Biochemist: Our target is a core-binding (CB) domain-containing protein, possibly just one domain of it: MALSYNVRFWEIRERAGRRKPFMVRRWTVSGLEKSESFMTVGLADSRRSKLMTAARDGQPFDEETGLPASELRTLKQRTTWYDLAHEYIDDRWARTPGNTRRTLADALATITPALMRPGATYAEPRVLRRALYSWAFNKNAWEQEPADDWQHALDWIKHNSLPVSSLAEVDVLRRALDALSRKLDGKPASAKTARRKRAAFNEALNTVVE

The starting binder is an antibody Fv, numbered sequentially along each chain: VH: EVKLHQSGAELVNPGASVKISCKAPGYPFKDDVVEWVKQRPGHGLEWIGEIDLNWNNGNYNEKFKDKATFTADTSSNTAYMQLSSLTSDDSAVYYCAKMNLRYWGQGTTVTVSS VL: DIELTQSPSSMYASLGERVTITCKASQDINQYLNWFQQKPGKSPKTLIYHSSTLMDGVPSRFSGSGSGQDYSLIISSLEFEDMGIYYCLQTNSFLVTFGGGTKLELK

In silico complex, binder last:
């Protein structure tokens, strides 16, 4: 992520014949030009004013996205644990050996149900576990859509997974670690198994810390 | 309705092994889990475990971990359970099931002669 | 392990009668309970999952209810084809467990 304080704003540009003819254009010294298009000049003016306020308040802008730092923080705060875990699998799959892939999927499928909104309980927790383990954290399965009942469970977890920012709370981390210390039958996992799953969890978290 | 078709009845000697198949014609197993259940007359039903077809990896009831071995052939949409070191206690009807035990195969009777 | 105790173990009932079969769990199973029917020599047929959700194609005379540890299967008006053995099972835990069954016979 490369941030710049050198931001220039242009007058709103109208492009005839477009569905969204009014464009807000942003410029950074070291980045590519960025723009957003709007249905009306009023919407474009409102967006441009917000961006100019961010610059006037001293915020740096991201050179890749063109967004001010405050908006980037807001987007990262809305990212859920499930989104992070899924992206981590996508990023690491090709260089991860087969046994490690299975161990990683198992660890993430164990931790993800433990990192849900308070009081959120899926109707069929075994189906949720299967959808996570067999599809969500197995990139080889992504070539096909999940079965209908797995898709239902995956949609549910997308709406109920905690924001990644919540993982800074000690109580949330304790729930995660407690979940990783147990076997599928609820009995304590061996020390070796618990350490292995904790290592996978820690590695996934490290991909987010910047 | 999902239809699961299992292999036929088996009469086997003590100490032998048997392999039971479970096929869902026209329904791919690749994105699915197949479960296995044992039913003995007068002893009720017992969950043996499951095989994850996407990982080709089984998760077992601890009671059966040294008795049953799950495998699958995704190209033929067939799951298998092998029972080893058979004794008279293994004489039972064995079912495969899918979708959290909502759909069941017709059952495979295994009889261990003594 | 979570134990499921069905009551009664067997019963006789007349056509048109309302039948209630119960399943009691050794701990809270959060409505993760299925009911299935098995006729002699036949495979299990699921009737209800998640305590009260009727499987497609199952007659509306079947219903389920319950929460916590206590669950019921109800047949509002018994028909001849309803004879057989009824089982509950729980999926609250990784280890699936089954009730002992309730044999339903025509009076």
């Amino acid at each position: 992520m490369a941030l710049s304080y050198n931001v220039r704003f242009w007058e709103i540009r109208e492009r005839a014949g477009r569905r969204k003819p009014f464009m807000v254009r942003r410029w950074t010294v070291s980045g590519l030009e960025k723009s957003e298009s709007f249905m009306t000049v009023g919407l474009a003016d409102s967006r441009r004013s917000k961006l100019m306020t961010a610059a006037r308040d001293g915020q740096p802008f991201d050179e890749e996205t063109g967004l001010p730092a405050s908006e980037l923080r807001t987007l990262k705060q809305r990212t859920t644990w499930y989104d992070l875990a899924h992206e981590y699998i996508d990023d690491r799959w090709a260089r991860t050996p087969g046994n490690t892939r299975r161990t990683l999927a198992d660890a993430l499928a164990t931790i993800t149900p433990a990192l849900m909104r308070p009081g959120a309980t899926y109707a069929e927790p075994r189906v949720l576990r299967r959808a996570l383990y067999s599809w969500a954290f197995n990139k080889n399965a992504w070539e096909q859509e999940p079965a209908d009942d797995w898709q239902h469970a995956l949609d549910w977890i997308k709406h109920n997974s905690l924001p990644v920012s919540s993982l800074a709370e000690v109580d949330v981390l304790r729930r995660a670690l407690d979940a990783l210390s147990r076997k599928l039958d609820g009995k304590p996992a061996s020390a070796k198994t618990a350490r292995r799953k904790r290592a996978a969890f820690n590695e996934a978290l490290n991909t987010v810390v910047e | 309705e999902v239809k699961l078709h299992q292999s036929g009845a088996e009469l086997v000697n003590p100490g032998a092994s048997v392999k039971i198949s479970c096929k869902a014609p026209g329904y791919p197993f690749k994105d699915d889990v197949v479960e296995w259940v044992k039913q003995r007359p007068g002893h009720g039903l017992e969950w043996i475990g499951e095989i994850d077809l996407n990982w080709n990896n089984g998760n077992y009831n601890e009671k059966f971990k040294d008795k049953a071995t799950f495998t699958a052939d995704t190209s033929s949409n067939t799951a298998y359970m092998q029972l080893s070191s058979l004794t008279s206690d293994d004489s039972a009807v064995y079912y495969c099931a899918k979708m959290n035990l909502r759909y069941w195969g017709q059952g495979t009777t295994v009889t261990v002669s003594s | 392990d979570i134990e499921l105790t069905q009551s009664p173990s067997s019963m006789y009932a007349s056509l048109g009668e309302r039948v209630t079969i119960t399943c009691k769990a050794s701990q809270d199973i959060n409505q993760y309970l299925n009911w299935f029917q098995q006729k002699p020599g036949k495979s299990p047929k699921t009737l209800i999952y998640h305590s009260s959700t009727l499987m497609d194609g199952v007659p509306s005379r079947f219903s389920g209810s319950g929460s916590g540890q206590d669950y019921s299967l109800i047949i509002s008006s018994l028909e001849f084809e309803d004879m057989g053995i009824y089982y509950c099972l729980q999926t609250n835990s990784f280890l699936v467990t089954f009730g002992g069954g309730t044999k339903l016979e025509l009076k």

Where is the site?

Structural biologist: On a mostly helical surface that includes target Arg102, Arg126, Arg130, Tyr133 and Ser134. All structures and outcomes here are computed predictions about the interface, not measurements.

Biochemist: Call the best design so far the template. Tell me if changing VH Asn57 to His and VH Asn59 to Phe compromises binding.

Structural biologist: It doesn't; predicted binding strengthens, and both changes enter the template. His57 lies against target Arg102, as Asn did. Phe59 keeps the contact with target Leu184 and adds Tyr133. An aromatic ring plausibly suits that hydrophobic patch, though neither change can take sole credit.

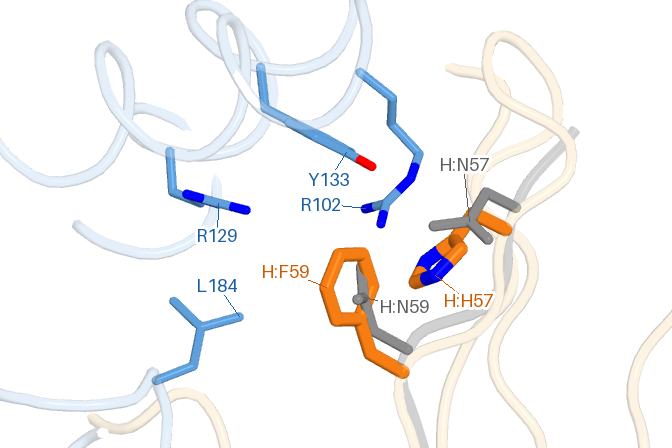
VH Asn57 to His and Asn59 to Phe, old side chains gray and new orange, with target Arg102, Tyr133 and Leu184 in blue. Each close-up shows one of several predicted models, with close polar atoms joined by dashes; a bond that most other predictions lack is treated as absent in the text.

Biochemist: How does VH Val33 to Gln with VL Ser93 to Tyr stack up against the template?

Structural biologist: Roughly level in predicted binding, so neither is kept. Gln33 still rests on target Arg130 and adds hydrogen bonds to it and Ser134, perhaps only repaying the cost of burying an amide. VL position 93 grazes target Arg126 either way.

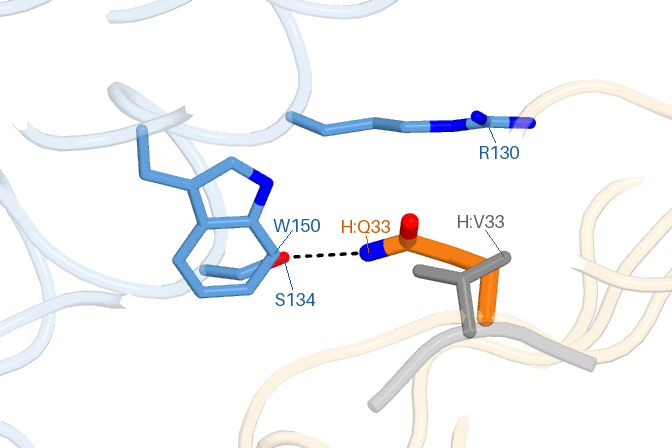
VH Val33 to Gln, with target Arg130, Ser134 and Trp150.

Biochemist: Categorise VH Glu50 to Pro: does it enhance affinity, reduce it or leave it alone?

Structural biologist: It reduces predicted affinity. Glu50 forms salt bridges with target Arg126 and Arg130, whereas proline hardly reaches Arg130. VL Phe94 also loses its backbone hydrogen bond to Arg126. The arginines probably need that acidic partner.

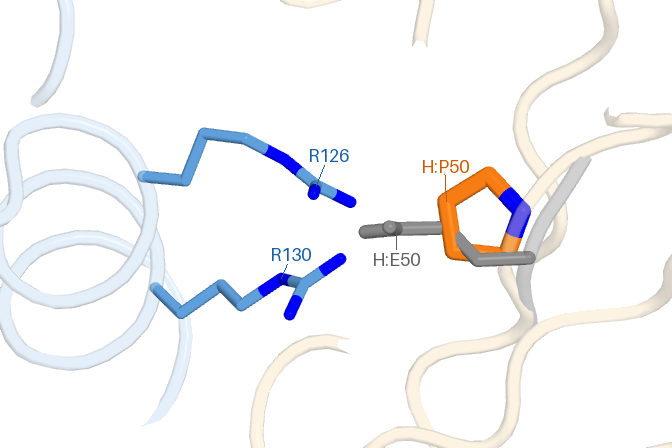
VH Glu50 to Pro, with target Arg126 and Arg130.

Biochemist: If we change VH His57 to Met and VH Asn100 to Tyr, does the binder hold on any differently?

Structural biologist: Yes, its predicted hold is far weaker. Met57 largely lets go of target Arg102. Tyr100 trades hydrogen bonds to target Arg126 and Arg130 for packing against them and Val127. New salt bridges form elsewhere, but VH Glu35 loses its bridge to Arg126. The ring may disturb this polar network, although either change could be responsible.

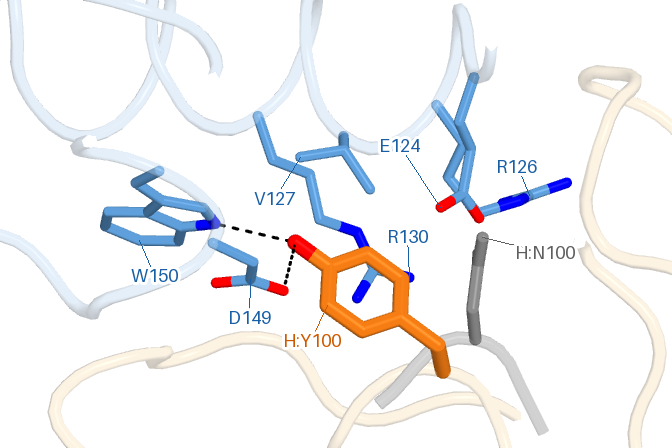
VH Asn100 to Tyr, with target Arg126, Val127 and Arg130.

Biochemist: Tell me if VH Pro28 to Ala with VL Ser93 to Asp compromises binding.

Structural biologist: Yes, predicted binding suffers. Neither residue at VH 28 makes a lasting target contact, and Asp93, like Ser, only brushes target Arg126. VL Tyr32 loses a hydrogen bond to the backbone of target Glu124, but contacts at the changed positions offer no explanation.

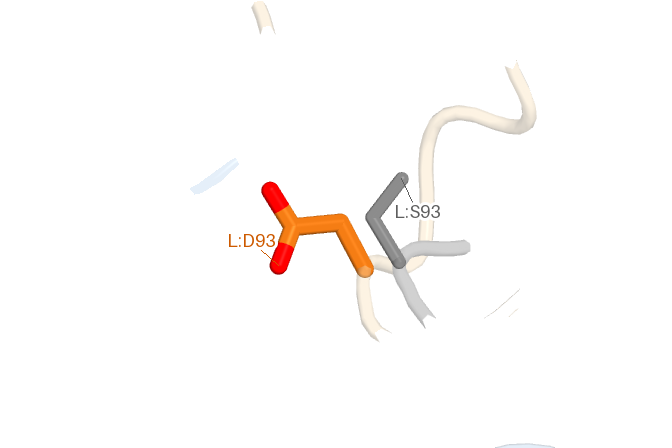
VL Ser93 to Asp, with no target residue close enough to draw.

Biochemist: How does the VH Asp52 to Gln variant compare with the template?

Structural biologist: It falls behind in predicted binding. Both side chains lie against target Tyr133 and hydrogen-bond to Ser134, and the variant even gains contacts elsewhere, so the contacts don't account for the decline.

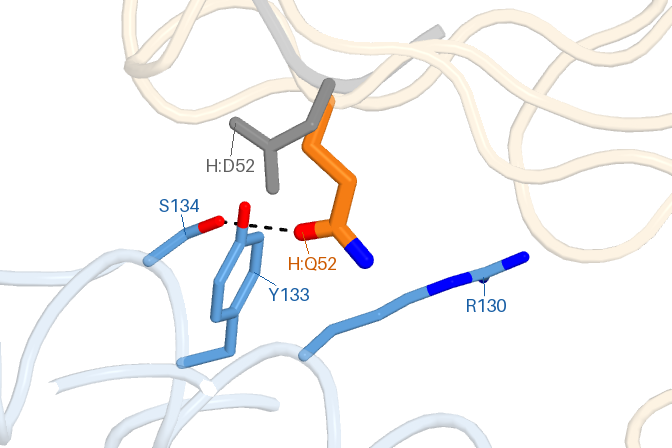
VH Asp52 to Gln, with target Arg130, Tyr133 and Ser134.

Biochemist: How would you categorise VH Pro28 to Thr with VH Asp52 to Ser?

Structural biologist: Affinity-neutral, as modelled, so the template stands. Thr28 just reaches target Gln144. Ser52 keeps the hydrogen bond to target Ser134 but gives up the packing against Tyr133. VH Asp32 gains a bond to Ser134, while VL Phe94 loses its bond to target Arg126. These shifts may cancel.

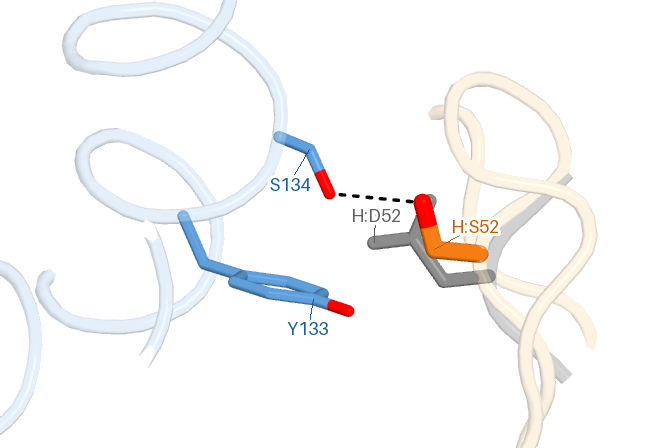
VH Asp52 to Ser, with target Tyr133 and Ser134.

Biochemist: If we change VH Asn54 to Glu, does the hold differ?

Structural biologist: Yes, it is predicted to be much poorer, with no reliable bound arrangement. Asn54 hydrogen-bonds to the backbone of target Ser134. Glutamate is longer, charged and lacks the amide's donor, any of which might spoil that fit.

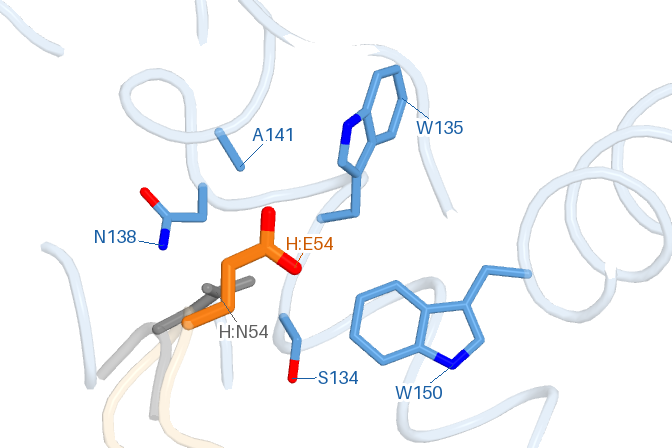
VH Asn54 to Glu, laid onto the template's pose, with target Ser134, Trp135 and Asn138.

Biochemist: Tell me if VH Asp52 to Ser alone compromises binding.

Structural biologist: No, predicted binding is intact, though no better, so we keep Asp. Again Ser52 bonds to target Ser134, joined by VH Asp32, and leaves target Tyr133. A negative charge at this position seems dispensable.

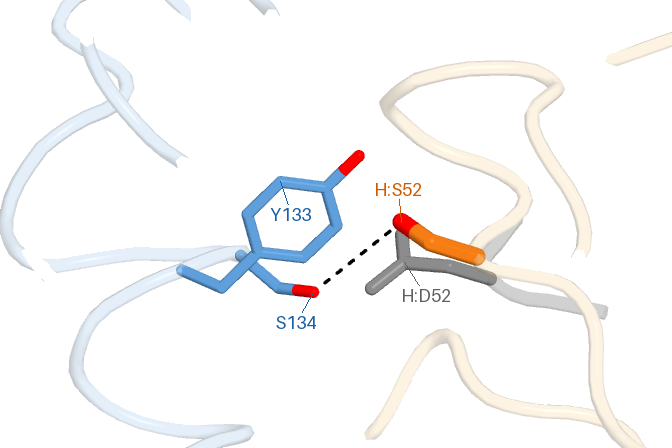
VH Asp52 to Ser, beside target Tyr133 and Ser134.

Biochemist: Where does VL Ser93 to Glu with VL Val96 to Tyr stand against the template?

Structural biologist: Far behind in predicted binding; the variant cannot be placed with confidence. Both original residues only skim target Arg126. Tyrosine might crowd the space beside that arginine, but I can't separate its effect from the glutamate's.

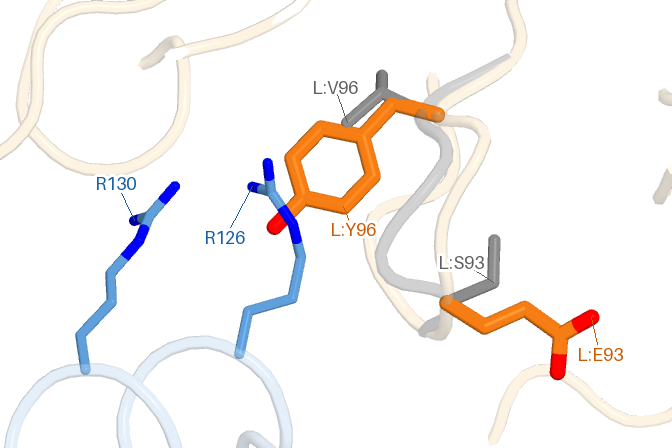
VL Ser93 to Glu and Val96 to Tyr, laid onto the template's pose, with target Arg126 and Arg130.

Biochemist: Categorise VH Asn100 to Arg with VH Arg102 to Asn.

Structural biologist: Strongly affinity-reducing in the prediction, with no dependable complex. In the template, VH Asn100 hydrogen-bonds to target Arg126 and Arg130, and VH Arg102 lightly touches target Asp149. Putting another arginine beside that positive pair could cause repulsion, and removing the charge near Asp149 may contribute.

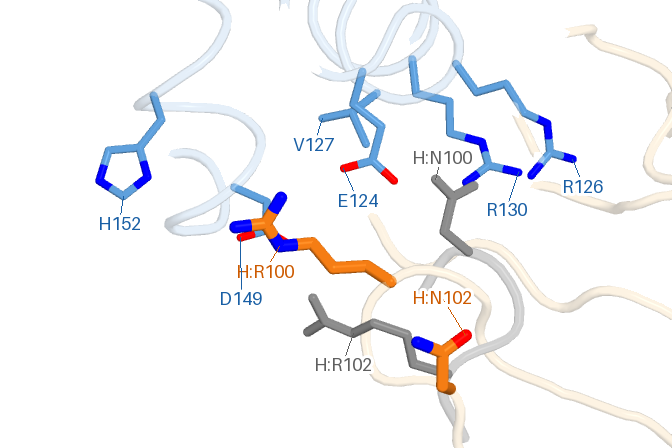
VH Asn100 to Arg and Arg102 to Asn, laid onto the template's pose, with target Arg126, Arg130 and Asp149.

Biochemist: With VH Phe29 to Trp and VH Phe59 to Tyr, does the binder grip differently?

Structural biologist: Yes, its computed grip loosens. Position 29 has no stable target contact before or after. Tyr59 still meets target Tyr133 and adds a hydrogen bond to it, but leaves Leu184. VH Asp52 also slips off Tyr133, and VL Phe94 loses its bond to target Arg126. The hydroxyl may suit this patch poorly, or Trp29 may act indirectly.

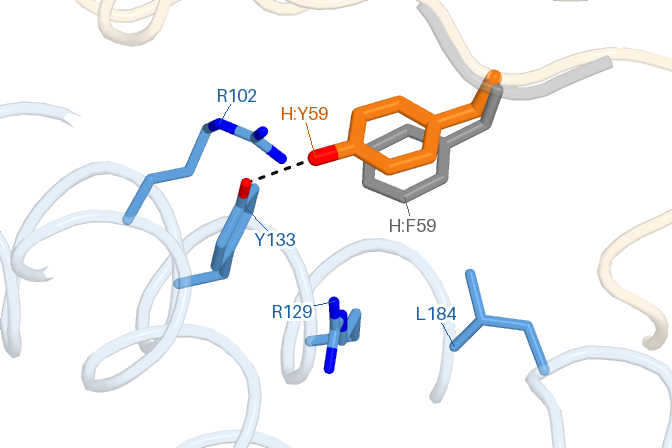
VH Phe59 to Tyr, with target Tyr133 and Leu184.

Biochemist: Tell me if VH Asp52 to His with VL Phe94 to Tyr compromises binding.

Structural biologist: It doesn't; predicted binding improves, and this becomes the template. His52 retains the contacts with target Tyr133 and Ser134 and now leans on Arg130. Tyr94 keeps its backbone bond to target Arg126 and its contact with Leu184, adding packing against Arg126 and Arg129. Rings can lie favorably along arginine side chains, which may explain the pair's gain.

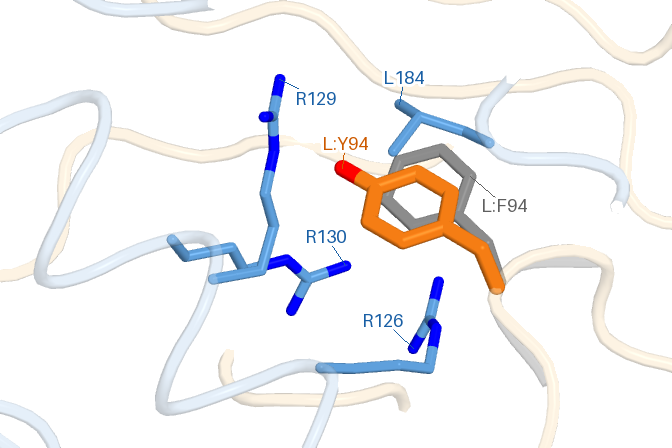
VL Phe94 to Tyr, with target Arg126, Arg129 and Leu184.

Biochemist: How does VL Val96 to Ala stack up against that template?

Structural biologist: Ahead in predicted binding, so it is carried forward. Either residue scarcely meets target Arg126. Elsewhere, VH Asn100 and VL Thr91 gain hydrogen bonds to target Glu124, while VH Glu50 loses its bridge to Arg126 and VL Tyr32 leaves target Pro125. The smaller side chain may let neighboring loops settle differently.

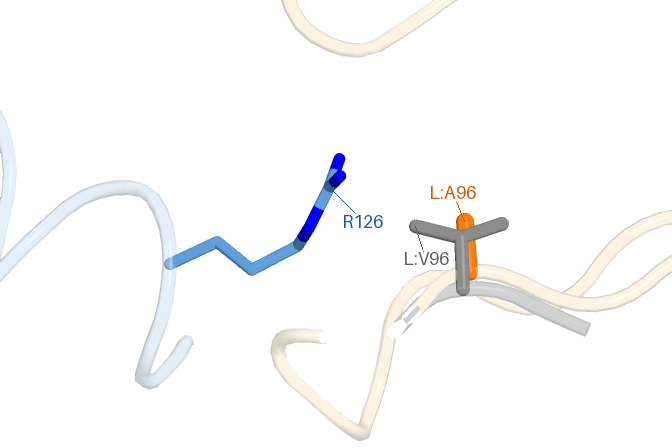
VL Val96 to Ala, with target Arg126.

Biochemist: Which category fits VL Asn30 to Lys?

Structural biologist: Affinity-neutral by prediction, and the template stays. Neither residue engages the target steadily, and the contacts gained and lost elsewhere appear to balance.

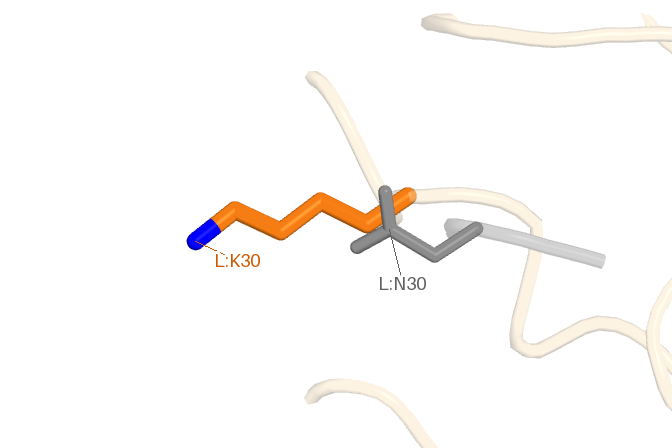
VL Asn30 to Lys, with no target residue close enough to draw.

Biochemist: If we change VH Trp55 to Ser and VH Arg102 to Asn, is the hold any different?

Structural biologist: Yes, it is expected to be far weaker, and no convincing placement emerges. Trp55 nestles among target Trp93, Arg101, Arg102, Ala105, Tyr133 and Asn138, and hydrogen-bonds to the Tyr133 backbone. Serine is too small to fill that space, and asparagine cannot reproduce the salt bridge from VH Arg102 to target Asp149. Both losses could matter.

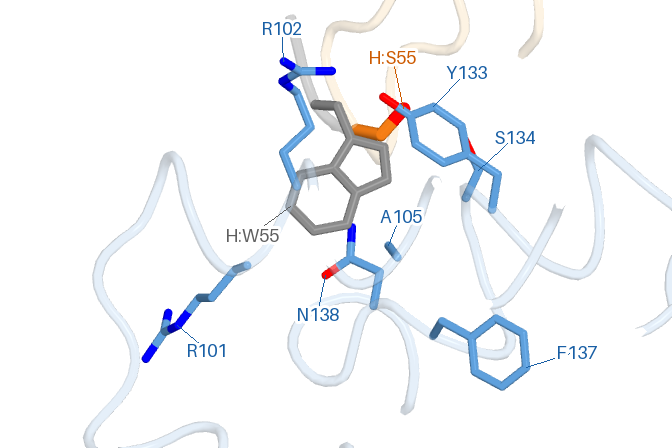
VH Trp55 to Ser, laid onto the template's pose, with target Arg101, Arg102, Tyr133 and Asn138.

Biochemist: Which design is best overall?

Structural biologist: The one carrying VH His52, His57 and Phe59 with VL Tyr94 and Ala96. Its interface is confidently modelled, and its predicted binding is far better than the starting design's: VH: EVKLHQSGAELVNPGASVKISCKAPGYPFKDDVVEWVKQRPGHGLEWIGEIHLNWNHGFYNEKFKDKATFTADTSSNTAYMQLSSLTSDDSAVYYCAKMNLRYWGQGTTVTVSS VL: DIELTQSPSSMYASLGERVTITCKASQDINQYLNWFQQKPGKSPKTLIYHSSTLMDGVPSRFSGSGSGQDYSLIISSLEFEDMGIYYCLQTNSYLATFGGGTKLELK

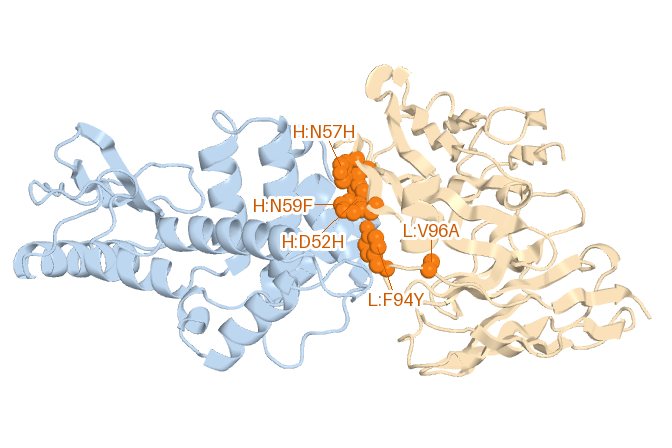
The final complex, target pale blue and binder pale orange, with side chains that differ from the start as orange spheres.

Biochemist: So what does this target want from a binder?

Structural biologist: The predictions favor acidic and compact polar partners around target Arg126 and Arg130: VH Glu35, Glu50 and Asn100. Rings supply much of the packing, with VH His52 and VL Tyr94 against those arginines, VH Phe59 across target Tyr133 and Leu184, VH His57 on target Arg102, and VH Trp55 in its broad pocket. They also favor a small residue at VL 96 and Asn over Glu at VH 54, while VH Arg102 offers target Asp149 a positive partner.

They argue against proline at VH 50 and glutamine at VH 52. Less certainly, because the changes come in pairs, they disfavor bulk or positive charge at VH 100, shrinking VH Trp55, tyrosine at VH 59 or VL 96, and acids at VL 93. Extra hydrogen bonds alone do not guarantee better predicted binding.